The target was kinesin light chain.

Target sequence: MEQYQRALEIKLKALGPDHSSTAIGYDSIGNLFRDQGKFEDAMEQYQRALEIRLKALGPDHSSIASTCHCIGNVLSDQGKHEEAMEQYQRALEIKLKALGPDHSSTAITYHSIGNLLHKQGKYEDAMEQYQIA

Starting minibinder sequence: MSSSKEKKKELDAALEDFFEAHQQLRKAAKYEAEKNGIDKDKVSELLTDLFFAFLEIFDAIEKELQ

This is the structural model for those sequences.
């Protein structure tokens, strides 16, 4: 963990806070925290990534969807199903506009929505999402 | 030839695609590690090492575009 945070601090100093690889770096550290079950630490990293991307690119850029999807994953792990659905649907809306309904990235978000519905026992609704994916 | 600005946009898009593919690999590798009794935390660390090594390559390519 410490070596990744140090690498990002070096990138931030050398490249600036609005560089795309800096934002993706924070998302990757967030994913590692999520794997460790450190959900609050994961969310902190995703918020840093989201702040960078919003400032540099605006709220409708496709890379915003990447961070929103990651946030949705952590919220789902925490059992916060309504909040997770909000983040996945935000990611889906952006991906549909930027990439279209047949893009593999869009399909990944549909699959995650299906998984969330499955966790809630909404199996028919989950199947509908899986069939779209 | 594409402009430097256009090439940077293409490189950024490729990085996003790679990150997404890496997330899918991460999910599958963790599942297989847990299923087979392999240390999933070690697998997660190795996958993060791999991704950060790729970020160094990405940054090197981007510097050549400037």
């Amino acid at each position: 963990m410490e070596q990744y945070q140090r690498a990002l601090e070096i990138k931030l100093k050398a490249l600036g806070p609005d560089h795309s690889s800096t934002a993706i770096g924070y998302d990757s550290i967030g994913n590692l925290f999520r794997d460790q079950g450190k959900f609050e630490d994961a969310m902190e990293q995703y918020q840093r990534a989201l702040e960078i991307r919003l400032k540099a690119l605006g709220p409708d850029h496709s890379s915003i969807a990447s961070t929103c999807h990651c946030i949705g994953n952590v919220l789902s792990d925490q059992g916060k199903h309504e909040e997770a659905m909000e983040q996945y649907q935000r990611a889906l809306e952006i991906k549909l506009k930027a990439l279209g309904p047949d893009h593999s990235s869009t399909a990944i978000t549909y699959h995650s929505i299906g998984n969330l519905l499955h966790k809630q026992g909404k199996y028919e609704d989950a199947m509908e999402q899986y069939q779209i994916a | 030839m594409s402009s430097s600005k256009e090439k940077k946009k293409e490189l950024d898009a490729a990085l996003e695609d790679f990150f997404e593919a890496h997330q899918q690999l991460r999910k599958a590798a963790k599942y297989e590690a847990e299923k087979n009794g392999i240390d999933k935390d070690k697998v997660s660390e190795l996958l993060t090492d791999l991704f950060f090594a790729f970020l160094e390559i990405f940054d090197a390519i981007e510097k050549e575009l400037q």

All structures and effects on binding described here were computed, not measured.

## Variant 1: D49I and E62M

In the starting binder, D49 hydrogen-bonded to and lay against target Y4, while E62 did the same with target H19. In our computational screen, replacing them with isoleucine and methionine was predicted to strengthen binding. I49 still rested on Y4, and M62 had no lasting contact. A nonpolar neighbour may have suited the tyrosine ring better than a carboxylate, although the replacements were not separated. This variant became the working design.

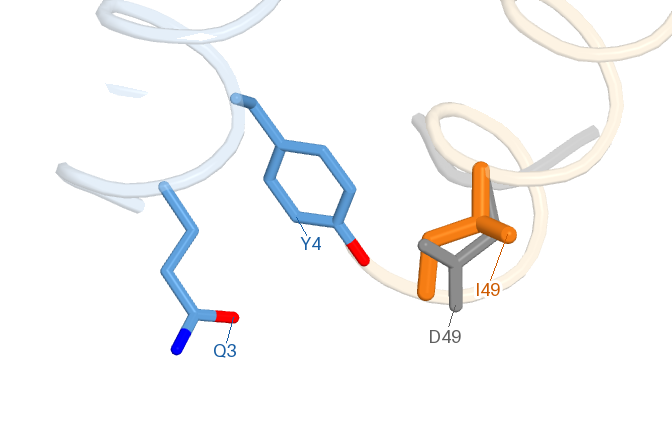
D49I beside target Q3 and Y4, with the old side chain in gray, the new one in orange and target residues in blue. Here and below, any dashes link polar atoms that lie close in one sampled model; the discussion ignores those that don't recur across predictions.

## Variant 2: E16Y and F58M

Binder E16 formed a salt bridge with target R53, hydrogen-bonded to S63 and touched I24, whereas binder F58 only grazed target S21. The replacements made the binder a far worse predicted partner and were discarded. No reliable pose emerged, so new contacts could not be assigned. Losing the charge opposite R53 was a plausible cause.

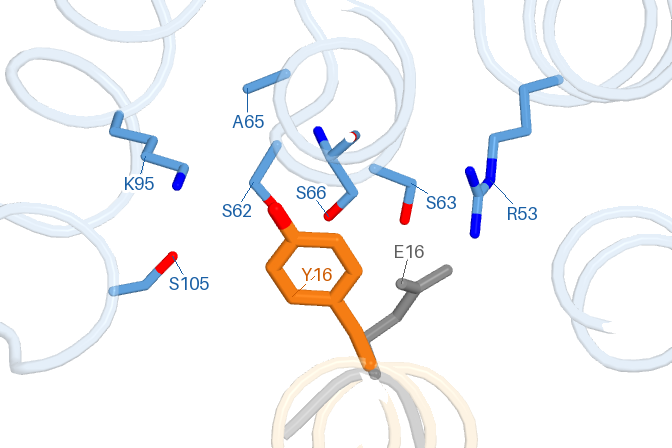
E16Y overlaid on the earlier design's pose, near target R53, S63 and S66.

## Variant 3: E45L

Binder E45 made only marginal contact with target L32. With leucine in its place, predicted engagement intensified. L45 settled against target M1, Y4 and L32, and the binder's T48 and I49 now reached target L8. This single replacement suggested that the largely hydrophobic patch preferred a side chain that could be buried without the cost of desolvating a charge. E45L joined the working design.

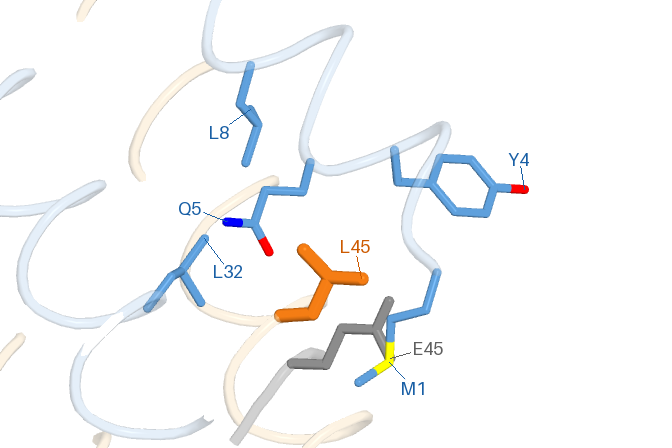
E45L among target M1, Y4, Q5, L8 and L32.

## Variant 4: R26L and E56D

Both original binder residues formed salt bridges, R26 with target D35 and E56 with target K11, against which it also packed. The pair of replacements was predicted to weaken binding and was not retained. L26 had no persistent partner, while the shorter D56 kept the bridge but lost the packing. Either the missing polar partner for D35 or the reduced contact with K11 could have been responsible.

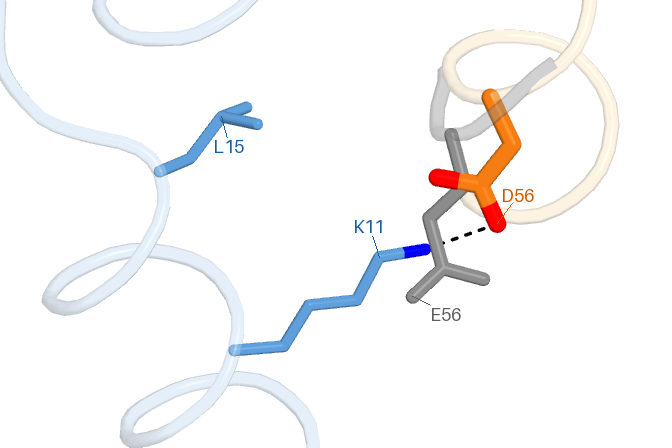
E56D near target K11 and L15.

## Variant 5: K7Q and M62K

Binder K7 had no regular contact with the target, and M62, in the working design's model, lay against target D18. The modelled variant bound no differently to any clear degree. Q7 remained unengaged, and K62 hydrogen-bonded to target S21. Exchanging one peripheral contact for another apparently offered little, and the working design stood.

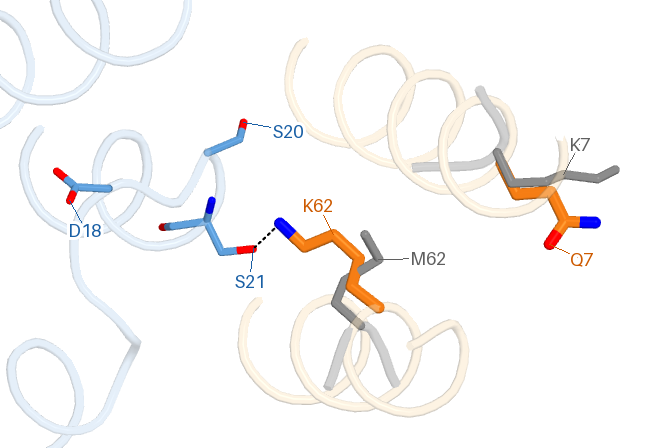
The M62K and K7Q variant, shown with target D18, S20 and S21.

## Variant 6: S44Y and D59R

Binder S44 hydrogen-bonded to target D35, while D59 lay along target L15 and G16 and hydrogen-bonded to the G16 backbone. Predicted engagement fell sharply with these replacements, which were dropped. The complex could not be modelled with confidence. Both introduced much larger side chains at close polar contacts, and one reversed a charge, so either might have disrupted the fit.

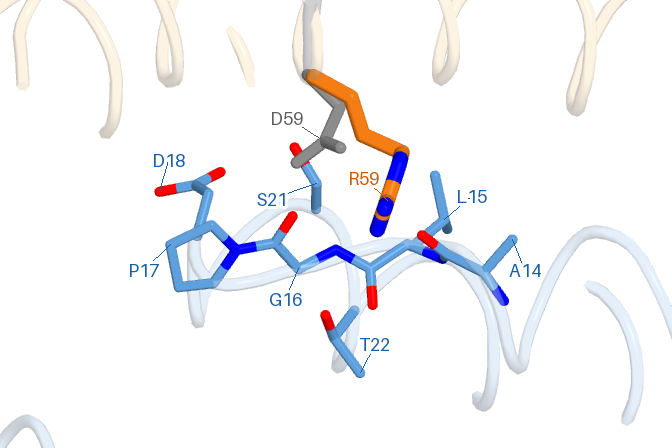
D59R superimposed on the earlier design's pose, near target L15, G16, P17, D18 and S21.

## Variant 7: M62F

Binder M62 rested on D18 in a target loop. Phenylalanine here was predicted to leave binding essentially unchanged, and methionine was kept. F62 touched both P17 and D18 of the target. Together with the lysine variant, this suggested a tolerant position where extra contact brought little benefit.

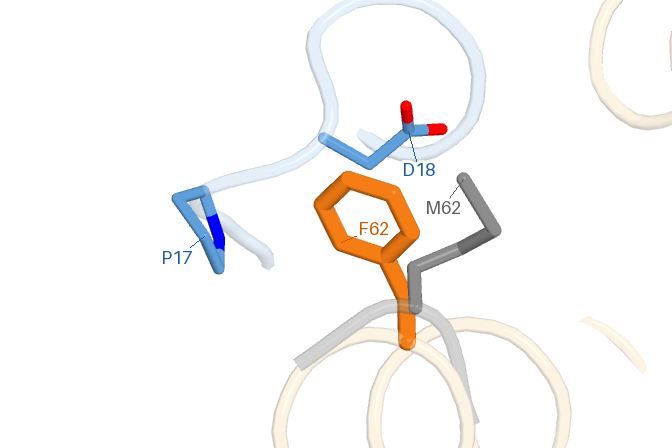
M62F beside target P17 and D18.

## Variant 8: L15E and T48I

Binder L15 packed against target S20 and I24, and binder T48 against target L8 and L32. The replacements made predicted binding far worse and were set aside. No dependable pose was obtained. Placing a carboxylate against I24 seemed the likelier problem, but crowding by the larger I48 could not be excluded.

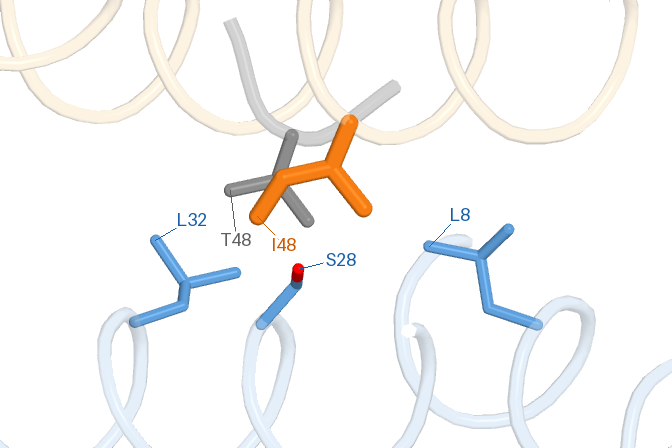
T48I near target L8, S28 and L32.

## Variant 9: R26H and D41N

Binder R26 formed a salt bridge with target D35, and binder D41 brushed target M1 and D35. The variant's modelled engagement increased, and both replacements entered the working design. H26 hydrogen-bonded to D35, while N41 stayed at its margin. Histidine may have preserved a polar partner that leucine could not provide, and asparagine may have relieved repulsion between the aspartates. Their separate contributions were unknown.

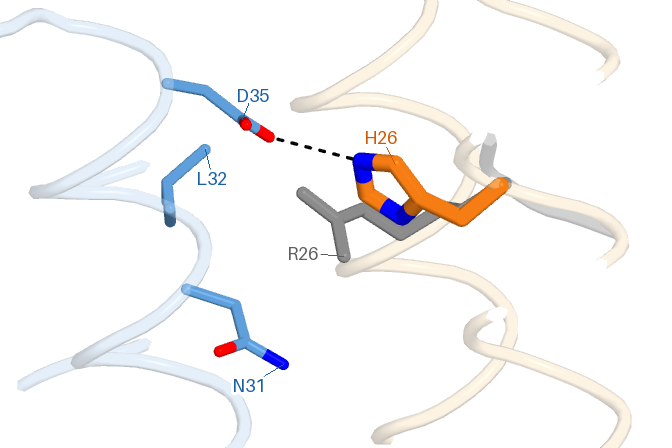
R26H with target N31, L32 and D35.

## Variant 10: Q23T and L55I

Binder Q23 hydrogen-bonded to target N31, and L55 lay against target L15, S21 and I24. In the screen, these replacements were predicted to weaken binding greatly, and neither was kept. T23 scarcely reached N31, and I55 lost contact with I24. Threonine was probably too short for the hydrogen bond, and both new residues were β-branched, a shape less favorable in helices.

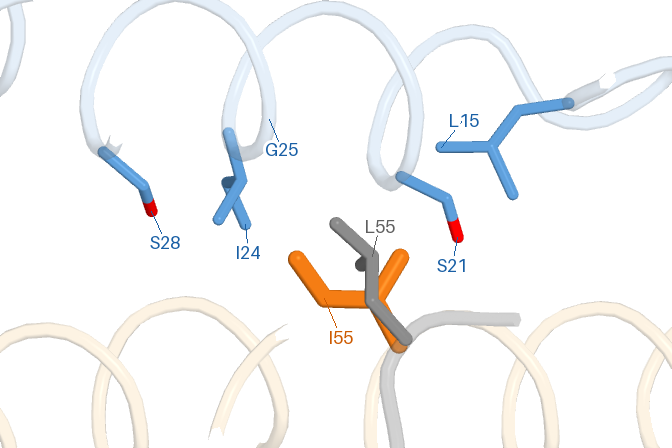
L55I among target L15, S21, I24, G25 and S28.

## Variant 11: Q23T and Q24E

Here the binder's Q23, hydrogen-bonded to target N31, was replaced along with Q24, which rested on target I108. The resulting binder was expected to bind far worse and was discarded. E24 maintained the contact with I108, but T23 again lost the hydrogen bond. The recurrence pointed toward position 23, without isolating it.

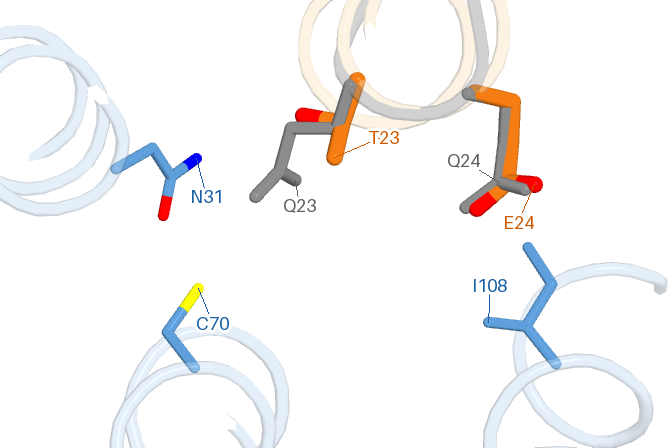
Q23T and Q24E with target N31, C70 and I108.

## Variant 12: E16Y and E20G

Binder E16 paired with target R53 and contacted S63 and I24. Binder E20 paired with target K95, hydrogen-bonded to S105 and touched I108. Predicted engagement faded severely on replacing both, so the glutamates stayed. Y16 merely lay against S63, G20 had no stable contact, and the bond between binder Q23 and target N31 disappeared. Loss of both salt bridges was the likely explanation, perhaps compounded by glycine loosening the helix.

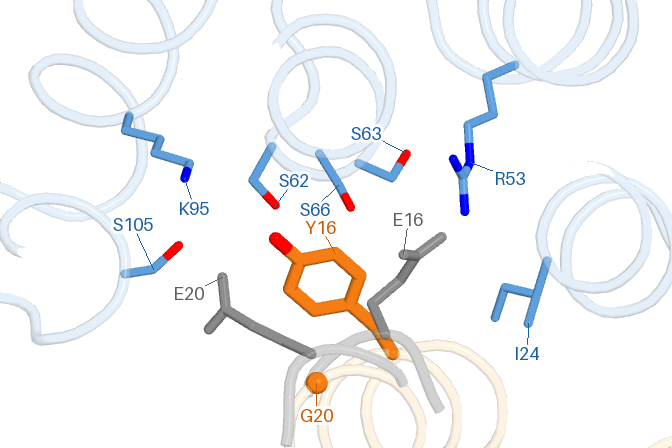
E16Y and E20G facing target I24, R53, S63, K95 and S105.

## Variant 13: L45Q and I49V

Binder L45 covered target M1, Y4, Q5 and L32, while I49 touched target Y4 and L8. The replacements were predicted to weaken binding and were not adopted. Q45 retained only M1 and Y4, and V49 no longer reached L8. Making one residue polar and the other smaller apparently eroded the hydrophobic packing, consistent with the earlier gain from E45L.

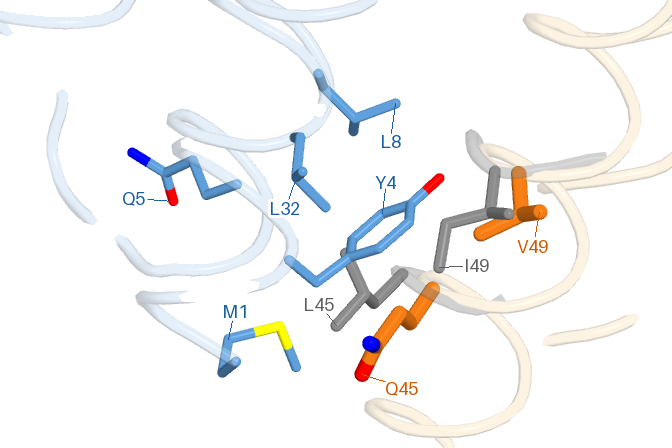
L45Q and I49V near target M1, Y4, Q5, L8 and L32.

## Variant 14: K40V and F51M

Binder K40 had no sustained target contact, whereas F51 packed against target I24 and S28. The replacements made the modelled binder bind better, and both were carried into the working design. V40 remained unengaged and M51 kept I24, while binder T48 gained contact with target S28 and binder F58 with target D18. Flexible methionine may have let its neighbours settle more closely, though an indirect effect of K40V remained possible.

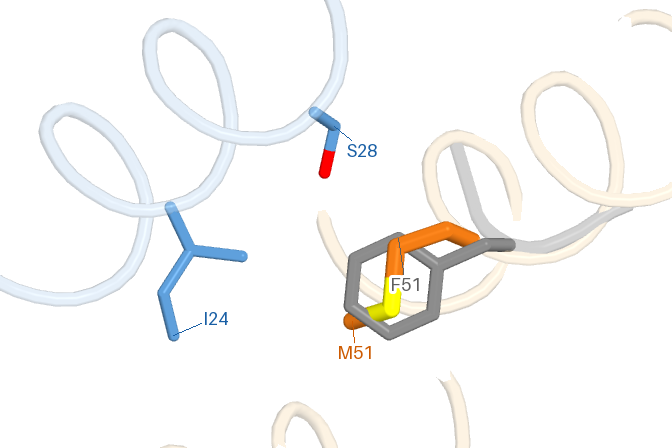
F51M beside target I24 and S28.

## Variant 15: A21R

Binder A21 made no consistent contact with the target. With arginine there, predicted engagement remained steady. R21 found no lasting partner either, which probably explained the neutral result, and the replacement was not kept.

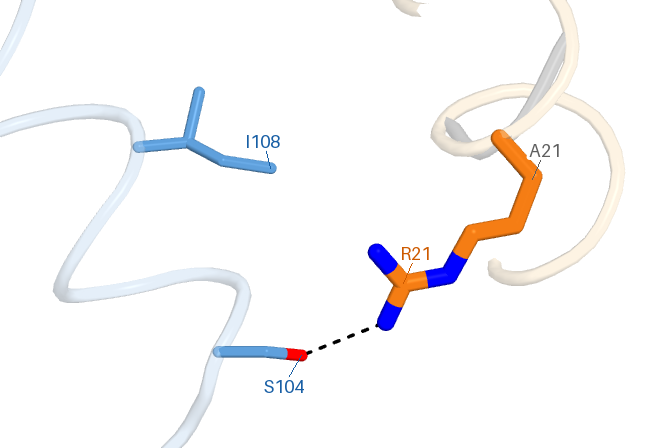
A21R with target S104 and I108.

## Variant 16: E64A

Binder E64 lay away from the target. Its replacement by alanine was predicted to leave binding about the same. A64 was equally uninvolved, suggesting that this charge mattered little to the interface. The working design was unchanged.

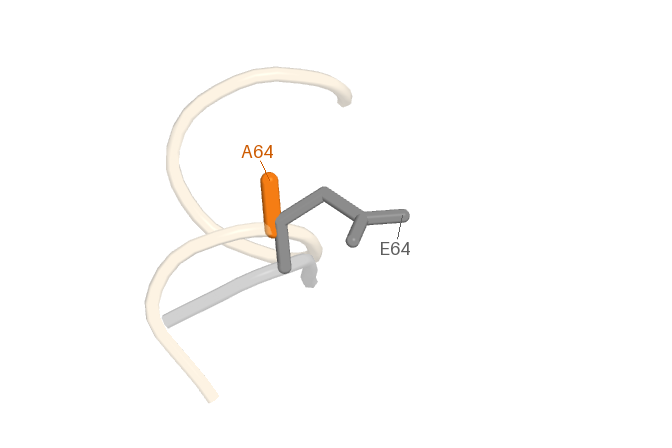
E64A, with no target residue close enough to be drawn.

## Variant 17: Q23T and L55I

This pair was revisited in the current working design, where binder Q23 still bonded to target N31 and L55 touched target L15, S21 and I24. Predicted binding was worse, though less drastically than before, and the pair was again dropped. I55 now preserved leucine's contacts, while T23 remained almost out of reach of N31. Binder M51 also lost target I24, so altered packing may have added to the cost of the missing hydrogen bond.

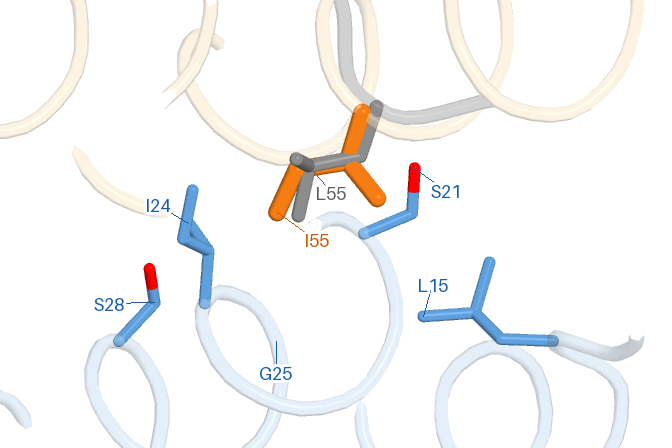
L55I surrounded by target L15, S21, I24, G25 and S28.

## Variant 18: D12Y and F52Q

Binder D12 hydrogen-bonded to target H19 and touched S20, close to the like-charged D18. Binder F52 nestled among target L8, K11, L12, G25 and I29. The variant's computed engagement dropped steeply, and it was not retained. Y12 touched only S20, and Q52 only L8. Removing the aromatic ring from its hydrophobic pocket probably dominated, although the lost bond to H19 could have contributed.

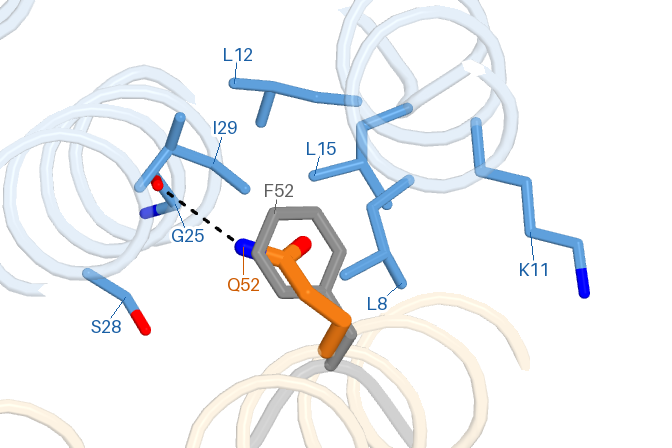
F52Q among target L8, K11, L12, G25 and I29.

## Variant 19: A21R and Q24E

Binder A21 had no regular partner, and Q24 lay against target I108. Together the replacements were predicted to leave binding largely unchanged, and neither was adopted. R21 skimmed target S104 and I108, while E24 kept the I108 contact. This tolerance of Q24E further implicated Q23T in the loss seen with variant 11.

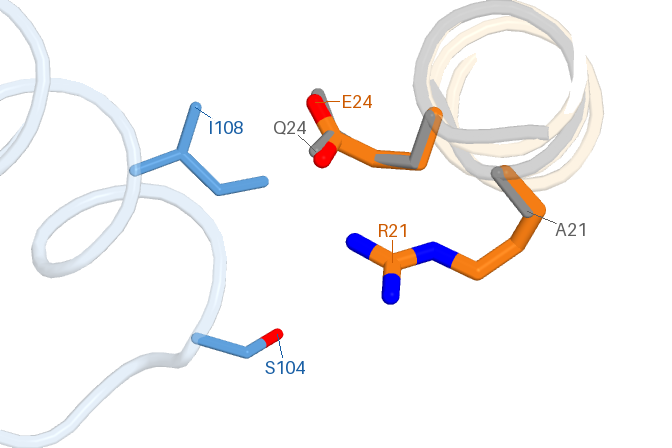
Q24E and A21R near target S104 and I108.

## What the predictions favored

The best design overall was variant 14, which carried R26H, K40V, D41N, E45L, D49I, F51M and E62M. Its modelled interface was confident, and its predicted binding was far better than that of the starting design.

Final sequence: MSSSKEKKKELDAALEDFFEAHQQLHKAAKYEAEKNGIDVNKVSLLLTILMFAFLEIFDAIMKELQ

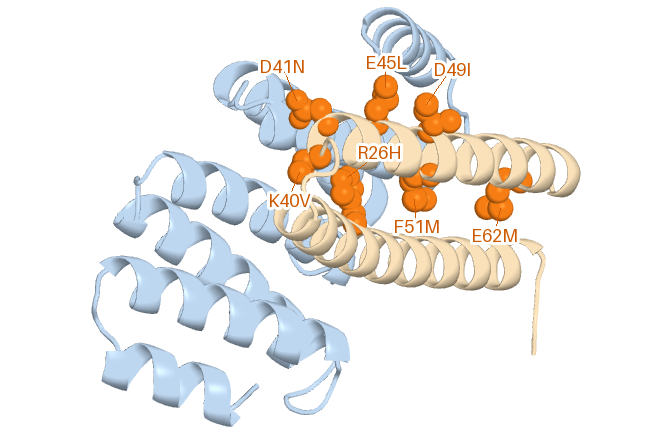
The final complex, with the target in pale blue, the binder in pale orange and side chains differing from the start as orange spheres.

The predictions favored a hydrophobic face on the binder's second helix: leucine at 45 and isoleucine at 49 against target M1, Y4 and L8, phenylalanine at 52 between target L8, L12 and I29, and methionine at 51 and leucine at 55 over target I24. Binder L15 and F19 covered I24 from the first helix. Only E45L was shown to help on its own, and most other preferences were inferred from paired replacements.

Around this core, the models favored matched polar partners: binder glutamates at 16 and 20 for target R53 and K95, a glutamine at 23 long enough to reach target N31, and E56 opposite target K11. Target D35 was best served by the binder's H26, K30 and small S44, with neutral N41 nearby. Binder positions 7, 21, 24, 62 and 64 tolerated the changes tried. The predictions argued against putting polar or smaller residues into the hydrophobic core, removing salt-bridging glutamates, shortening Q23, or adding bulk at the close contacts made by binder S44 and D59.